# Side chains at the interface of a formyl transferase minibinder

A tyrosine on a strand of the target stood out at this site, touched by methionines and an asparagine of the binder. The target was a bacterial formyl transferase N-terminal domain-containing protein, and the binder was a three-helix design of 68 residues.

Target sequence: MKKLAILYSEYSPVIDAIICQLEDIVDVDCFTNLPENYQIYDLVVSVNYRGEENIKLLKCHHSLLPSFNSDEPVKDAFLAGVKVTGITVYFTKPERIIAQYPLFIPNDAHFEDIEKQLCYLEQVIYPIVIEKLLKNEAFDLRNISNCGGCRGCSH

Starting binder: SPYVEMLKSKEGFEQYLEIYRKEYRKFLEENIGDPELVEEMMEAMDEMNEEMLKTFVKLLAMLERRAQ

In silico complex, binder last:
């Protein structure tokens, strides 16, 4: 059975959403600091984890990277007046975008509504991406034109 | 907001995804001149949206279990 480590700094409903999606197929352990034996885990993911770690770590960022690569991505996107922001799921070392999903910002949007929508979208998108990565299915960034036209052609 | 309220039920989430699917296509058509690329990107979004709905239904069931 695959093993997942969730690093977090504060409780988030995203933690529960990940567990809900994965509880039947993986062992999930949660930590407030990187465990010394982290290598036993098939994937290590962050949910609001503030520690700086020199390992491959999956993260969910509340913008369409490379845009608004900052500590306040939702605020920065909103104040910049962009029509579209979103979510980026990526690895840290080396930085590699795994998946992105857009969120449209209506002309009369309130900042708090955008924050809430991104939080809800994270609770759905992040568990999906984590599950696919653990099954070796998730958002392989291989050239889709090489594989998408014929699933066996890359042999 | 009406968007946040949509995110509280299956039927609301289906409506939310459809609204954003339509806006995404419009955005792509306005910014990408290659119709074949637009359709590829729409197919990828449609696949992700289908999985998101399934995951959302599981999340709602978990939240209902906790409320009991």

That tyrosine, Y101, formed a hydrophobic patch with target V124, I125 and I128, covered by binder helix 3. Binder helix 2 followed the target strand through P102, L103 and F104, while helix 1 lay against target K116, Q117 and Y120.

All structures and outcomes here were computed rather than measured, and real binding may differ. Each candidate carried one substitution in the binder and was compared with its parent, the best design up to that point.

## The target helix from Q117 to I128

F56->H, in helix 3, was likely a large setback. The phenylalanine had rested on target V124, and with histidine the binder could not be placed reliably. Losing a nonpolar contact may have mattered in this parent, but there was no dependable structure to check.

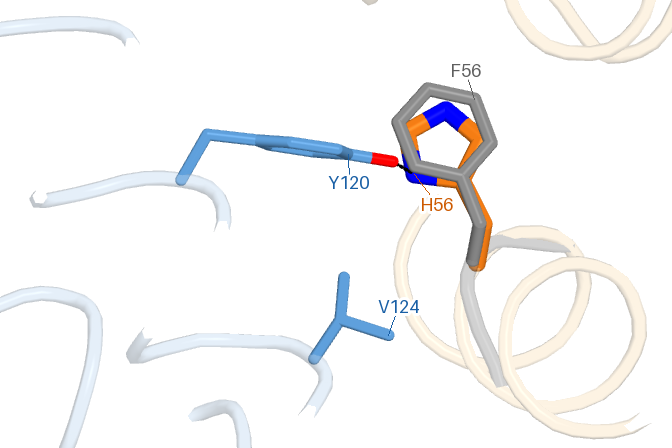
F56->H near target Y120 and V124, with the old side chain gray, the new one orange and target residues blue. The close-ups each come from a single predicted structure, whose polar contacts are dashed; the text follows the consensus of the predictions, so the two can differ.

The Y16->F candidate's engagement with the target likely faded. The helix 2 tyrosine had hydrogen-bonded to target Q117, whereas phenylalanine, lacking the hydroxyl, only packed against target L103, Q117 and L121. Binder K58 also lost its bond to the backbone of target Q21. The added packing apparently did not repay these polar losses.

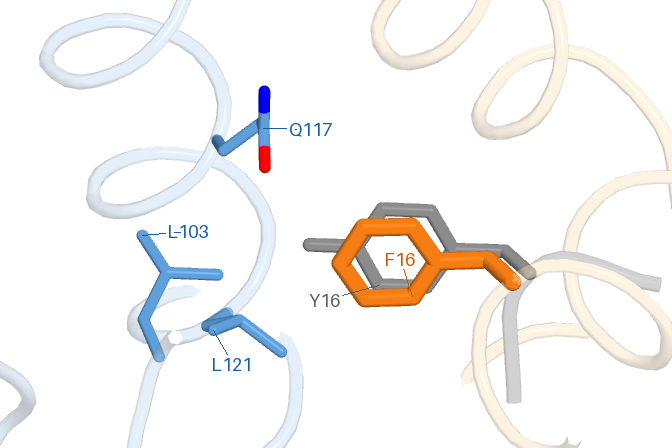
Y16->F beside target L103, Q117 and L121.

With L63->K, the binder was predicted to bind more tightly. The leucine, near the end of helix 3, had made no lasting target contact. Lysine's long, amine-tipped side chain reached target Q123 and formed a hydrogen bond, a plausible source of the gain. This candidate became the parent.

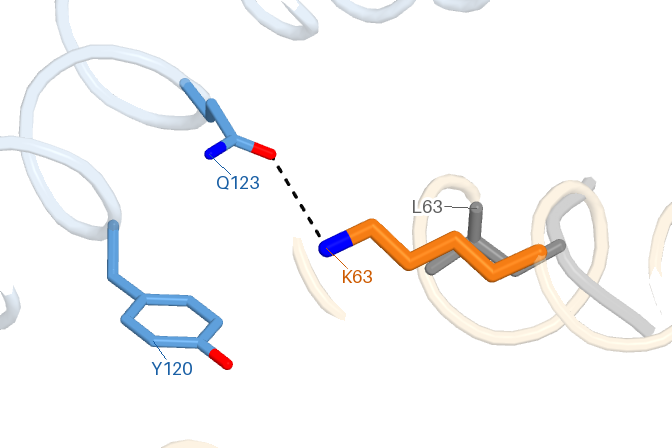
L63->K beside target Y120 and Q123.

## The patch around target Y101

As a result of M52->R, predicted affinity fell sharply. In the middle of helix 3, the methionine had nestled among target Y101, V124, I125 and I128. Arginine yielded no trustworthy complex, probably because burying a charge among these side chains is costly.

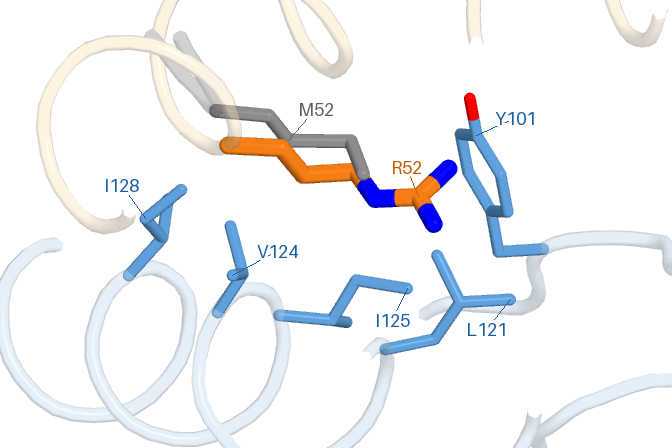
M52->R laid onto the parent's pose, with target Y101, L121, V124, I125 and I128.

M45->V was worth a look, because it greatly impaired modelled binding. From helix 3, methionine had reached target Y101 and P102, while valine only grazed target L141. Binder M48 also lost target Y101 and I125, and binder F27 lost target F104. The branched valine seemed too short to hold this region together.

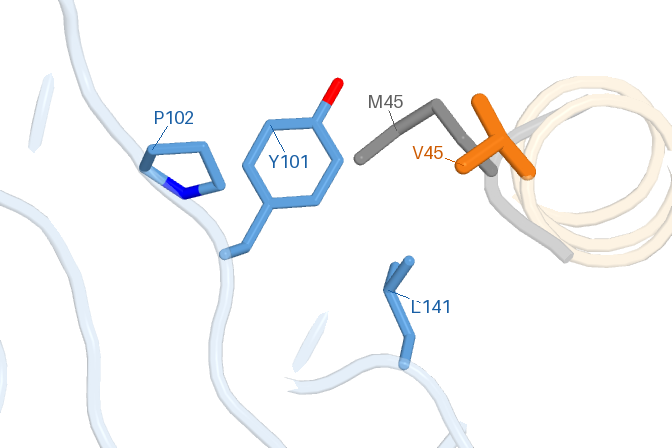
M45->V near target Y101, P102 and L141.

## Binder helix 3 beside target Y120

F56->H, now in the parent carrying K63, was likely an improvement. Phenylalanine's contact with target V124 gave way to histidine's packing and hydrogen bond with target Y120, a partner suited to a polar aromatic ring. Binder L59 gained target C20 and Y120, although K63 lost its bond to target Q123.

This candidate became the parent. Only L63->K distinguished it from the earlier histidine candidate, so the effect at position 56 evidently depended on position 63, for reasons the contacts left unclear.

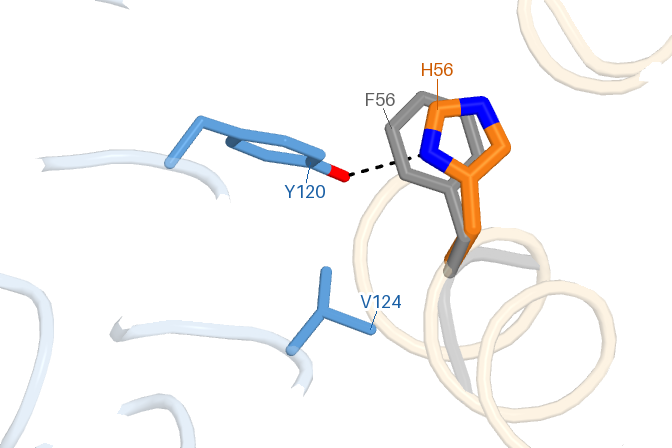
F56->H beside target Y120 and V124.

The L59->V candidate's engagement likely weakened a great deal. The helix 3 leucine had bridged target A17 and C20 on one helix and Y120 and Q123 on another. Of these, valine kept only Y120, and binder T55 lost its packing against target Q21. Spanning both helices apparently required leucine's reach.

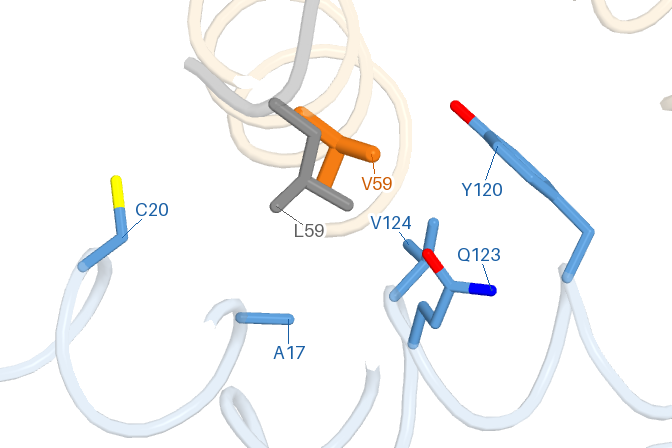
L59->V among target A17, C20, Y120, Q123 and V124.

## Binder helices 1 and 2 and the adjoining patch

With Y3->V, the binder was predicted to bind less tightly. The helix 1 tyrosine had leaned on P106 in a target loop. Valine met target D113 and Q117 instead, and binder S1 lost its contact with D113. The larger ring may have helped by extending the interface to that loop.

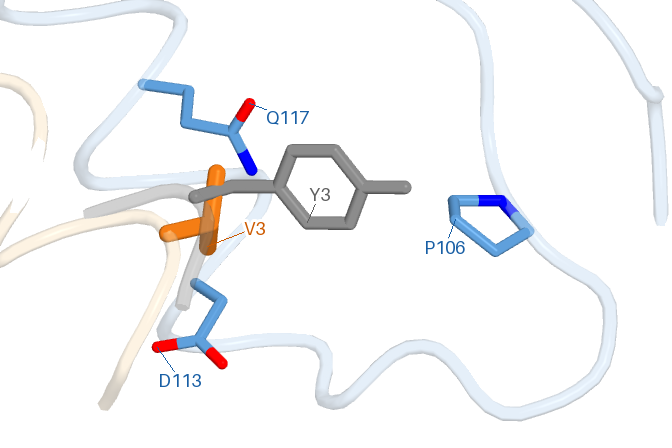
Y3->V near target P106, D113 and Q117.

As a result of Y24->M, computed affinity dropped steeply. In helix 2, methionine kept tyrosine's contact with target P102 and added F104, so local contacts did not explain the drop. Farther away, binder V4 lost target D113 and K116, and binder L7 lost target Q117, suggesting that helix 1 sat less well.

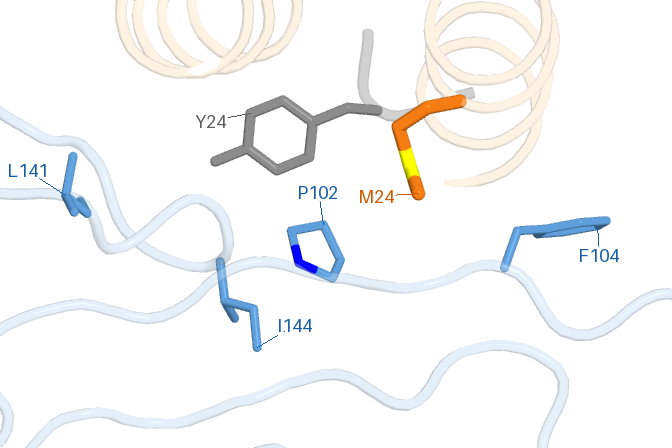
Y24->M near target P102, F104, L141 and I144.

M52->W deserved attention, because it severely impaired predicted binding. Methionine had fitted against target Y101, V124, I125 and I128, but tryptophan left the binder's placement uncertain. Since both a charged and an aromatic replacement fared badly, this patch probably needed a slim, flexible side chain as well as a nonpolar one.

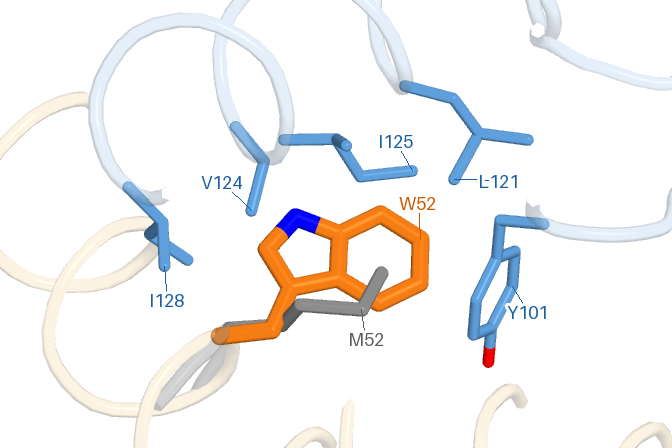
M52->W laid onto the parent's pose, with target Y101, L121, V124, I125 and I128.

Y24->E was likely a major setback. Tyrosine had covered target P102, and glutamate gave no credible bound arrangement. A carboxylate is a poor partner for proline's nonpolar ring. Together with the methionine result, this suggested a preference for a flat aromatic face.

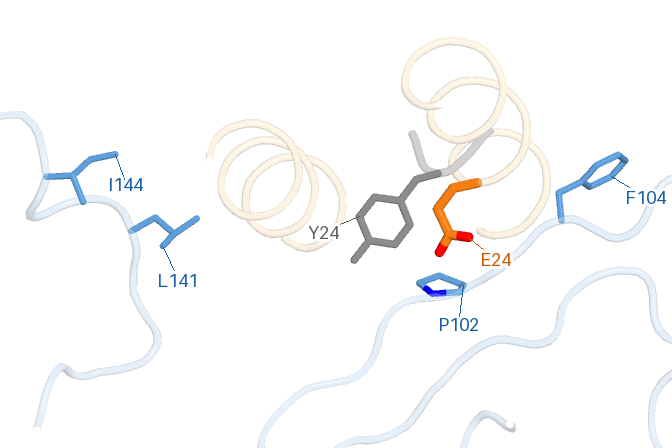
Y24->E near target P102, F104, L141 and I144.

## The target strand from Y101 to F104

The Y20->Q candidate's engagement likely intensified. In helix 2, glutamine kept tyrosine's hydrogen bond to the backbone of target F104 but gave up its packing on L103 and F104. Binder F13, Y24 and N49 gained packing on target Y120, F104 and Y101, respectively. Removing the bulky ring perhaps let the binder settle closer. This candidate became the parent.

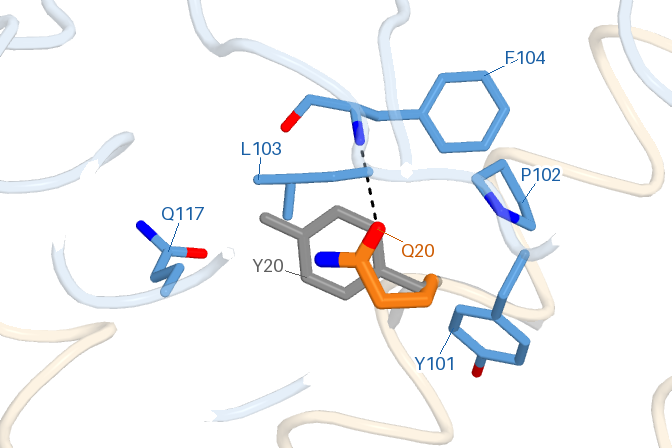
Y20->Q beside target Y101, P102, L103, F104 and Q117.

With Q20->L, the binder was predicted to bind about as tightly, and the parent kept glutamine. Leucine traded the backbone bond to target F104 for packing on target Y101 and L103. That bond thus seemed replaceable, and being smaller than tyrosine may have mattered more than polarity.

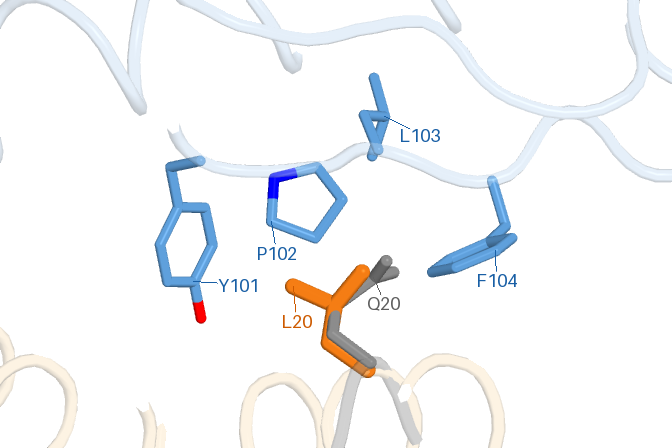
Q20->L beside target Y101, P102, L103 and F104.

After M45->Q, expected affinity held, and methionine stayed in the parent. Glutamine lost the contact with target P102 but still lay against Y101, which valine had not reached in an earlier parent. A methionine-like length therefore seemed more important here than a wholly nonpolar side chain.

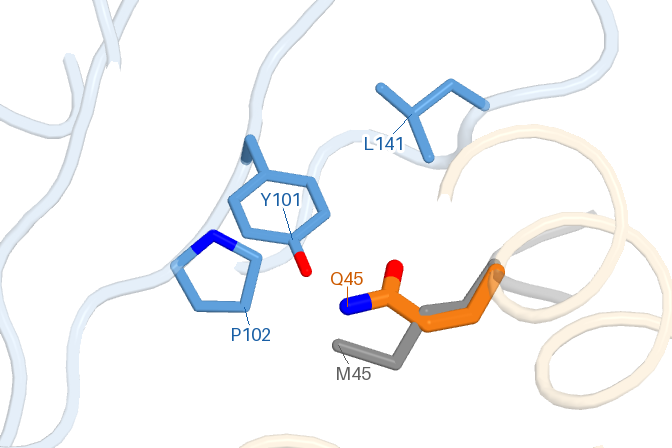
M45->Q near target Y101, P102 and L141.

## Either side of target Y120

L7->F was worth a look, because it hardly moved predicted binding. From helix 1, both side chains touched target Q117 and Y120, suggesting room for either hydrophobic shape. Binder S1 and V4 lost packing on target D113, and binder Y3 lost target P106, at no evident net cost. The parent kept leucine.

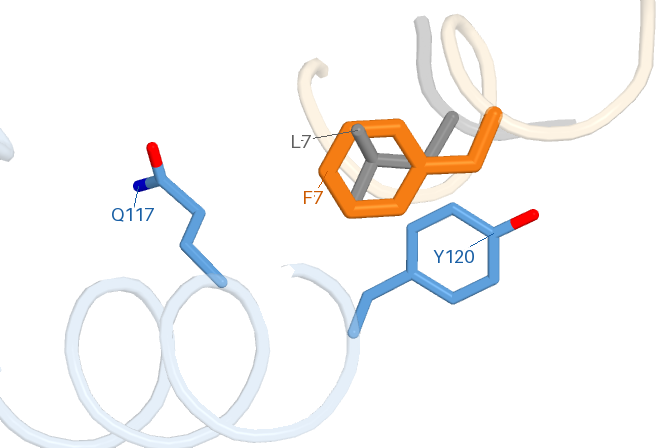
L7->F beside target Q117 and Y120.

L59->Y was likely a setback. Tyrosine retained target A17 and hydrogen-bonded to target Q123 and the P13 backbone, but gave up leucine's packing on C20, Y120 and Q123. Across the interface, binder Y24 and F27 shifted from target F104 toward V84. The large ring may have displaced the binder enough to outweigh its new bonds.

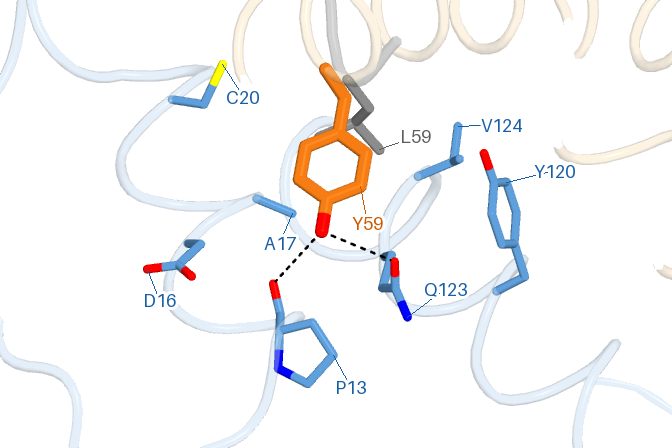
L59->Y among target P13, A17, C20, Y120 and Q123.

## The whole interface

The best design combined L63->K, F56->H and Y20->Q. It had a confidently modelled interface and was predicted to bind far better than the starting design.

Final binder: SPYVEMLKSKEGFEQYLEIQRKEYRKFLEENIGDPELVEEMMEAMDEMNEEMLKTHVKLLAMKERRAQ

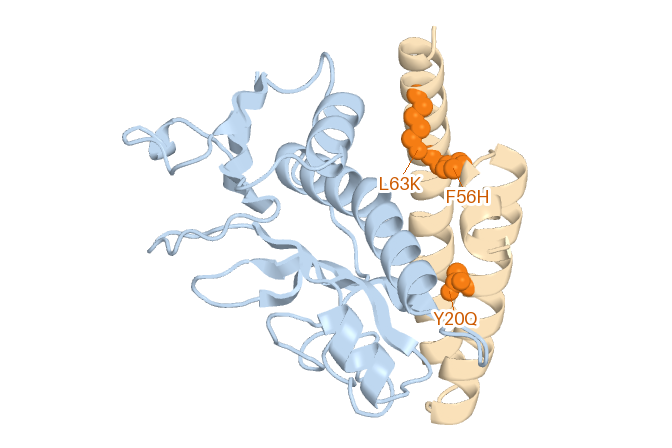
The final complex, with the target pale blue, the binder pale orange and the side chains that differ from the start as orange spheres.

The predictions favored closely fitted side chains along binder helix 3: methionine at 52 in the patch around target Y101, methionine or glutamine at 45 to reach that tyrosine, and leucine at 59 between the target helices. Histidine at 56, facing target Y120, was favored only once the binder carried lysine at 63.

On binder helices 1 and 2, they favored tyrosines at 3, 16 and 24, meeting target P106, Q117 and P102, respectively. Position 20 suited glutamine or leucine, and position 7 accepted leucine or phenylalanine. They argued against charge or great bulk at 52, short valines at 3, 45 and 59, a large ring at 20 or 59, and removing the hydroxyl at 16 or the aromatic ring at 24.